The target is an SDR family NAD(P)-dependent oxidoreductase from Acetobacter: MSFPEKDSVALVTGASGGIGAAVARHLAEAGCHVILTGRQPASLLALAASLGIARTTVVPADLTDEGDRQSLARHCADRMDVLVHCAGLFLPGPADAGQNATLLEAINVTAPMALSSLCLAAVLKARGQIVFVNSTAALNPAGHAHGAYTASKRALKIAADGLRPTLRGRHVRVLNVFPGRTDTAMQQTVLDSEARTGSRIALLQPDDIARTILYCLGTPRRFELTDIVIRPENA

The starting design is an 80-residue minibinder: MSESEERRELRKKFIEFFAKYMERYMKEKNITVFNSEEMEKEFDELFESFLEFYKNSPEGDLDVILEAFEDLLKKKRRRR

Computed backbone of the complex, before any changes:
Amino acid sequence: MSFPEKDSVALVTGASGGIGAAVARHLAEAGCHVILTGRQPASLLALAASLGIARTTVVPADLTDEGDRQSLARHCADRMDVLVHCAGLFLPGPADAGQNATLLEAINVTAPMALSSLCLAAVLKARGQIVFVNSTAALNPAGHAHGAYTASKRALKIAADGLRPTLRGRHVRVLNVFPGRTDTAMQQTVLDSEARTGSRIALLQPDDIARTILYCLGTPRRFELTDIVIRPENA
Amino acid sequence: MSESEERRELRKKFIEFFAKYMERYMKEKNITVFNSEEMEKEFDELFESFLEFYKNSPEGDLDVILEAFEDLLKKKRRRR
């Protein structure tokens, strides 16, 4: 079992979000030192304390800010065995062209790709892995009317797929994960209310996604899992 | 309640307190990165202090005891 090697280092973006926190937890439990980044220092500090402080480093950052991305990458320059992009934005309601589309592209596409570029030397040094947490929205057929969110997730997939061949022969794996509807901490009250009405909606748990990612990271390096689609039962 | 269960519950509440305390500390000291070694040292020192404070506190609501502990910490920080 090659993952994690001793002294493995992981960076998790969106670490205070439901999926990001679950991924960080599983990485820490597997023995990685986990760098936790996100916009809200209190949430990151609470996560670090719950995971075992000795296993974590907290680096608050706004990933849409170029200076913050550069500063974050400098803190991670020695080695990076795993880079997990969990940070993302979902805007409620119809998302039209213009400011919402620009913001979604900046957060969901530009930020993870720019950060990947800045961290690439550290990932190459570790012969590491880059994980993009995407969405099943990216897999819908072209030509259907979709919001700016769907467009941003499709763009992320295209960008991640374009990154992989530039890394061929350089011993870095690129994994796309496409979760369906996922239960987040903000949705717990709604889920409780719906369960009380006798109706149940099958949702992925952040832990389901995290366990799948950990499995993929531990597979033999003679092959590469490139795309993993995860849907709730009966979805 | 077993000692292990009580310590676990105290630790959970203390984590929430610690996160808020450290966020303010980072802002006050203009700290933008908090590595695991510094965090572990600060957590251990504060948690140990809290356990002593809790042991000597009147029986009562844990949130009230944490507020009193925070007030003690603020007084120490105003020594300048």

The site on the target combines a helix rich in small and nonpolar side chains (P41, A42, L45, A46, A49, S50), a loop carrying I53, and a strand running from R55 to V59, with H75 nearby. The binder's first two helices cover the target's helix and loop, while the connection between them follows the strand. Every structure and outcome here is a computational prediction, with no binding measurements behind it.

## Position 26

What does M26V do in the binder's first helix? It is predicted to impair binding. M26 rests against target L45, and with valine the binder can no longer be placed reliably. The shorter, branched side chain may fail to reach L45 or may suit the helix less well, so M26 stays.

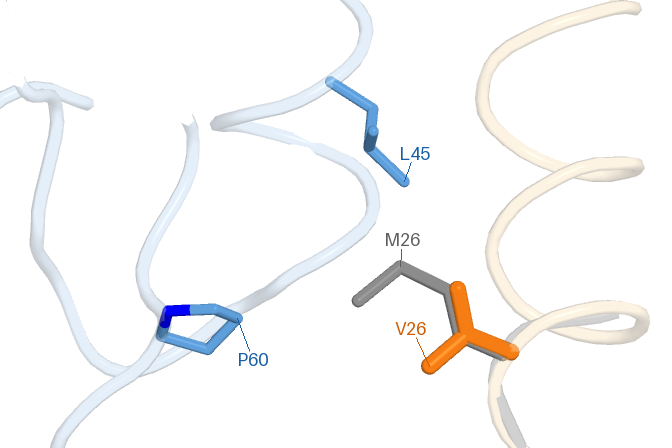
M26V overlaid on the earlier pose, with the old side chain in gray, the new one in orange, and target L45 and P60 in blue. Throughout, dashed lines are the polar contacts of just the one model drawn; only those that persist from model to model count as bonds in the text.

## Position 33

How does V33E fare in the binder's loop? It is expected to hurt. V33 lies against target H75, whereas the glutamate variant has no dependable docking position. A charge is probably costly where a nonpolar side chain was partly shielded from water. V33 is retained.

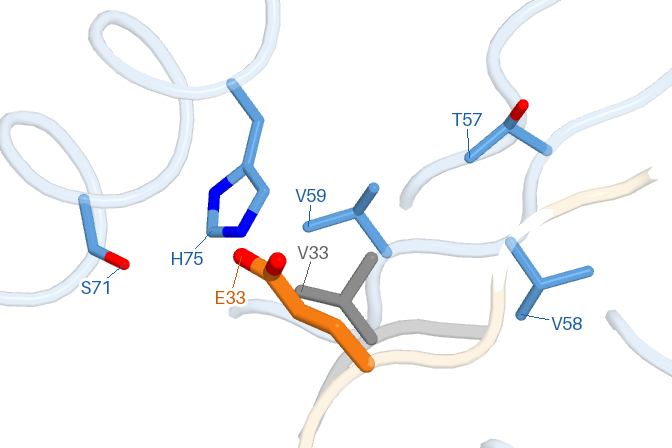
V33E on the earlier pose, near target T57, V58, V59 and H75.

## Position 40

What comes of reversing a charge in the second helix with E40R? The edit is predicted to improve binding and is carried forward. E40 touched target I53 and A54; arginine keeps the I53 contact and hydrogen-bonds to that residue's backbone. Unlike glutamate, it can donate a hydrogen bond to a carbonyl, which may explain the gain. Binder S36 also picks up contacts with target R55 and T56, while binder F43 loses touch with I53.

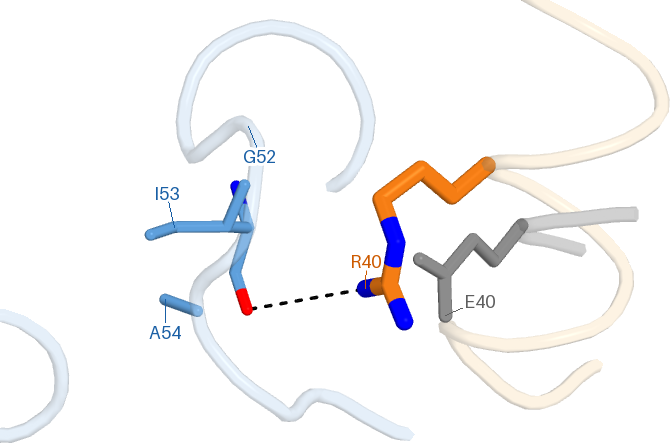
E40R beside target G52, I53 and A54.

## Position 36

How does the second helix take S36Y? It is computed to be favorable, and tyrosine stays. The backbone-to-backbone hydrogen bond with target T56 survives, but serine's other bond to T56 and its close fit against target R55 and T56 are lost. These contacts do not explain the gain.

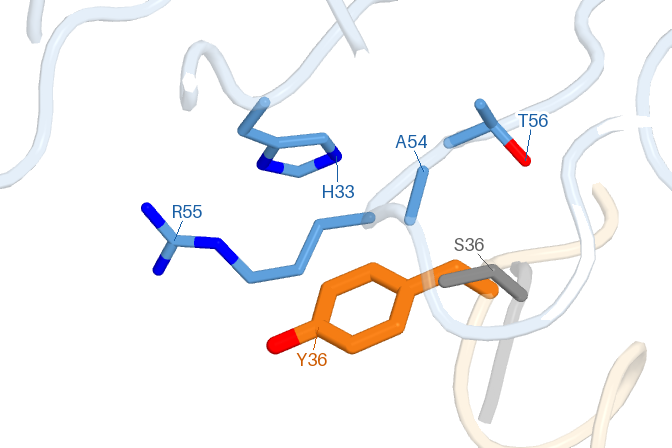
S36Y with target H33, R55 and T56.

## Positions 23, 33, 40 and 43

What if E23K, V33T, R40Q and F43S arrive together? They are expected to reduce affinity sharply, and none is kept. The original residues touched target P41 and A42, V59 and H75, I53, and A49, respectively; the variant's placement is uncertain. Making V33 and F43 polar plausibly weakens nonpolar packing, though no single edit can be blamed.

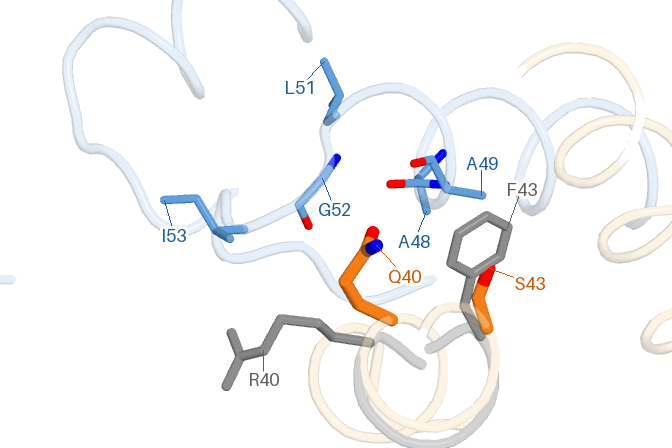
R40Q and F43S overlaid on the earlier pose, near target A48, A49 and I53.

## Position 39

What is the effect of M39I in the second helix? It is expected to enhance affinity and joins the best design so far. Methionine had no lasting target contact, but isoleucine nestles against target A48 and V58. Its compact, branched shape seems to suit the space between helix and strand. Binder Y36 gains a backbone hydrogen bond to target T57, and binder R40 trades packing against target I53 for a bond to its backbone.

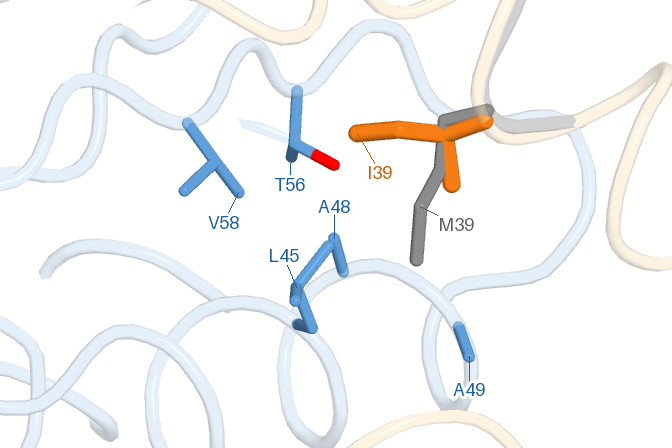
M39I among target L45, A48 and V58.

## Positions 23 and 36

How do E23V and Y36R work as a pair? They are predicted to impair binding severely and are dropped. Binder E23 met target P41 and A42, and binder Y36 had settled against target H33, R55 and T56. Afterward, no reliable arrangement emerges. Arginine might be repelled by R55, but valine could also unsettle the first helix.

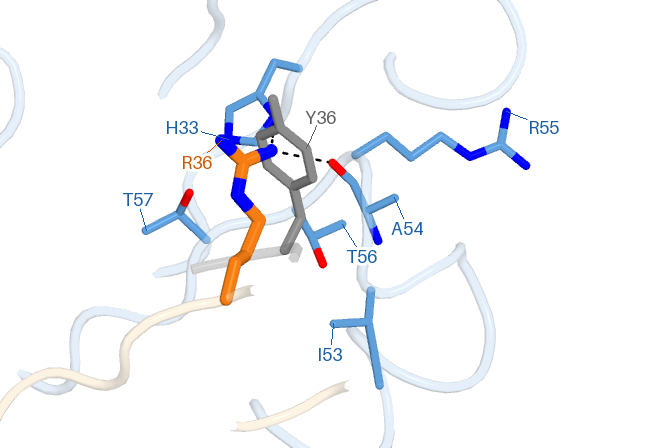
Y36R near target H33, R55, T56 and T57.

## Positions 19, 23, 32 and 34

What happens with A19G, E23A, T32S and F34M? The set is expected to help, and all four are carried forward. G19 only grazes target A42, L45 and A46, where alanine sat snugly. A23 still meets target P41 and A42, without glutamate's hydrogen bond, and S32 remains peripheral. M34 preserves both the contact with target L45 and the backbone pairing with V58.

Elsewhere, binder I39 reaches target L45, while Y36 loses its links to target H33 and T57, and R40 its bond to target I53. Smaller or more flexible side chains may let the interface resettle, but the credit belongs to the group.

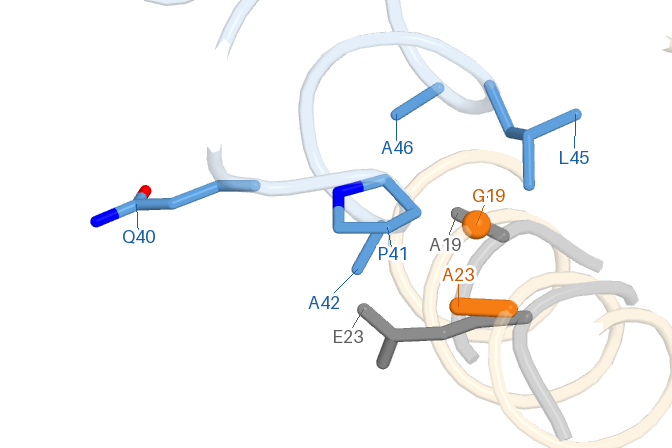
E23A and A19G opposite target P41, A42, L45 and A46.

## Position 32

Does S32G alter anything? Predicted binding is essentially unchanged, so S32 stays. Either loop residue merely brushes target V58, V59 and P60, suggesting that this side chain contributes little.

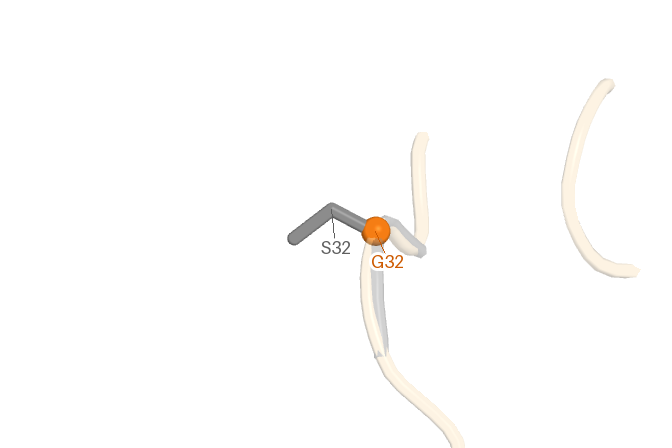
S32G, with no target residue near enough to draw.

## Positions 19, 23, 34 and 36

Where do G19W, A23I, M34D and Y36L lead? The combination is computed to be strongly unfavorable and is discarded. The binder loses its well-defined placement. Tryptophan and isoleucine may crowd the target helix around A42, aspartate puts a charge where methionine met target L45, and leucine removes the ring beside target R55 and T56. Any of these could contribute.

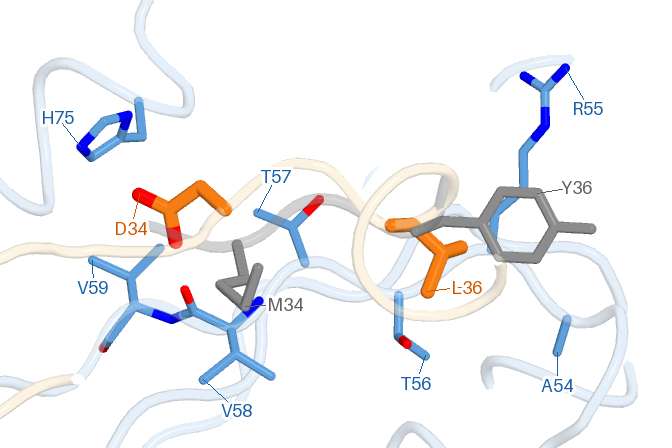
Y36L and M34D on the earlier pose, along target R55 to V59.

## Positions 35 and 74

What do N35T and K74D do together? They are predicted to improve binding, and both are adopted. Loop position 35 only skims target T56 and T57 before and after, and position 74, in the third helix, has no lasting target contact either way. Binder Y36 regains target H33 and shifts its backbone hydrogen bond from T56 to T57. Threonine's preference for extended backbones might assist this, but the two edits' effects cannot be separated.

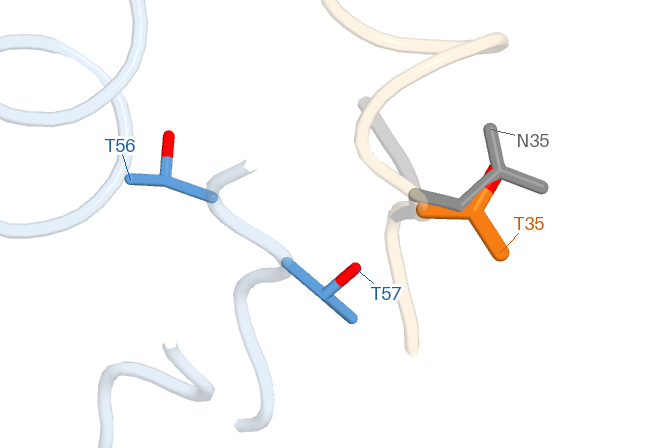
N35T next to target T56 and T57.

## Positions 18 and 19

How does the first helix respond to F18M and G19M? The pair is expected to hurt considerably and is not kept. F18 leaned on target A49, and G19 lightly met target A42, L45 and A46; the variant finds no trustworthy fit. A long side chain at 19 may collide with the target helix, though losing the ring at 18 could matter too.

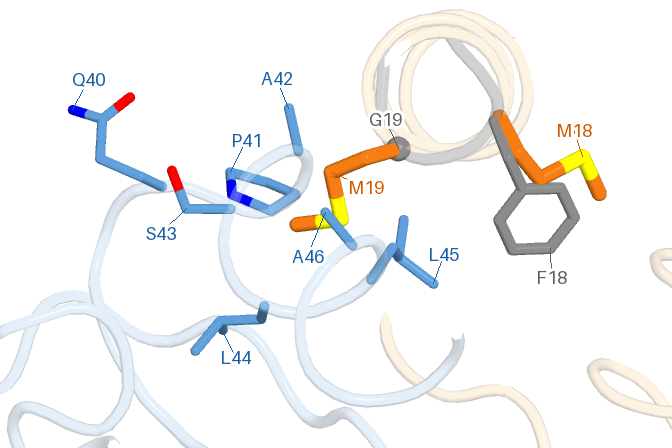
G19M and F18M overlaid on the earlier pose, facing target A42, L45 and A46.

## Positions 34 and 36

What about M34R with Y36Q? This variant is expected to reduce affinity greatly, so M34 and Y36 remain. M34 covered target L45 and Y36 lay against target H33, R55 and T56, both also bonding to the strand through the backbone. The new complex is too uncertain to assign contacts. Charged or polar replacements probably cannot supply the same packing.

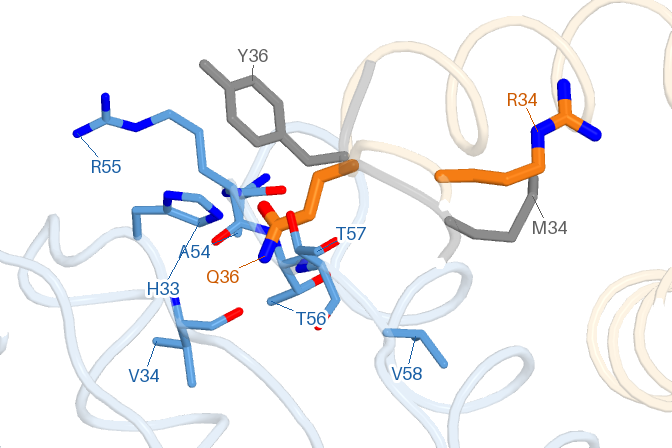
Y36Q and M34R on the earlier pose, beside target H33 and R55 to V58.

## Position 65

Does I65L in the third helix make a difference? It is computed to be roughly neutral, and I65 is retained. Neither residue touches the target consistently, and the two are alike in size and chemistry.

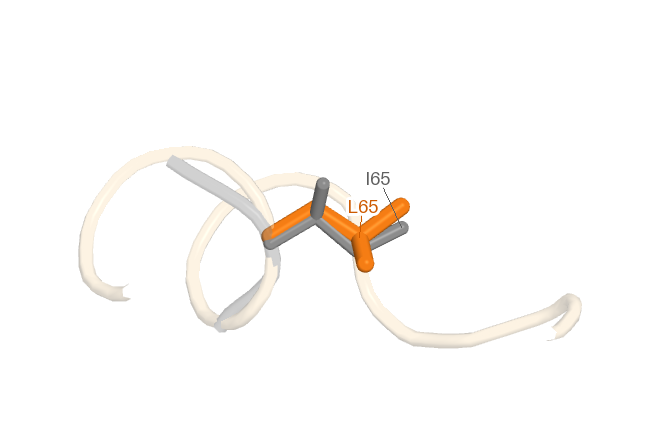
I65L, with no target residue within drawing range.

## Positions 15 and 36

What follows from I15W and Y36L? They are predicted to impair binding heavily, and both are set aside. I15 fitted against target A46, A49 and S50, and Y36 against target H33, R55 and T56; the variant cannot be positioned with confidence. Tryptophan may be too bulky, leucine may be a poor substitute for the ring, or both.

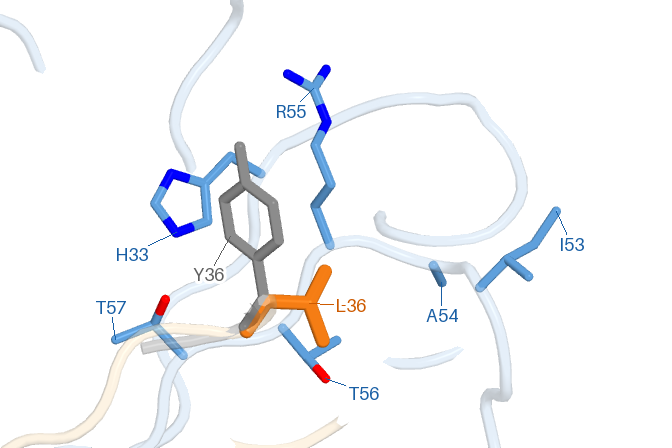
Y36L overlaid on the earlier pose, near target H33, R55 and T56.

## The resulting design

The best design overall carries A19G, E23A, T32S, F34M, N35T, S36Y, M39I, E40R and K74D. It is predicted to bind far better than the start, with a confidently modelled interface.

Its sequence is: MSESEERRELRKKFIEFFGKYMARYMKEKNISVMTYEEIRKEFDELFESFLEFYKNSPEGDLDVILEAFEDLLDKKRRRR

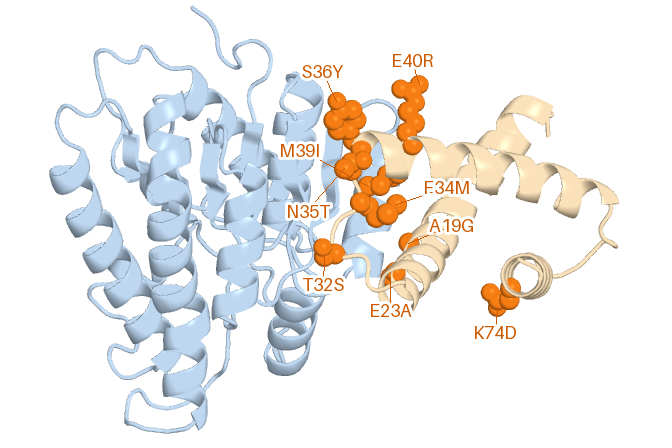
The final complex, with the target in pale blue, the binder in pale orange, and side chains that differ from the start as orange spheres.

Against this target, the predictions favor a nonpolar binder face over the helix from P41 to S50. Binder I15, F18, A23 and F43 cover its small residues, while M26, M34 and I39 surround target L45, with I39 also bridging to target V58. Along the strand, they favor backbone hydrogen bonds from binder positions 34 and 36, a nonpolar valine at 33 and tyrosine at 36. Beside target I53, arginine is preferred to glutamate at binder position 40.

The predictions argue directly against valine at binder position 26 and glutamate at 33. More tentatively, since these edits came in groups, they disfavor tryptophan at 15, large residues at 19, charges at 34, serine at 43 and giving up the tyrosine at 36.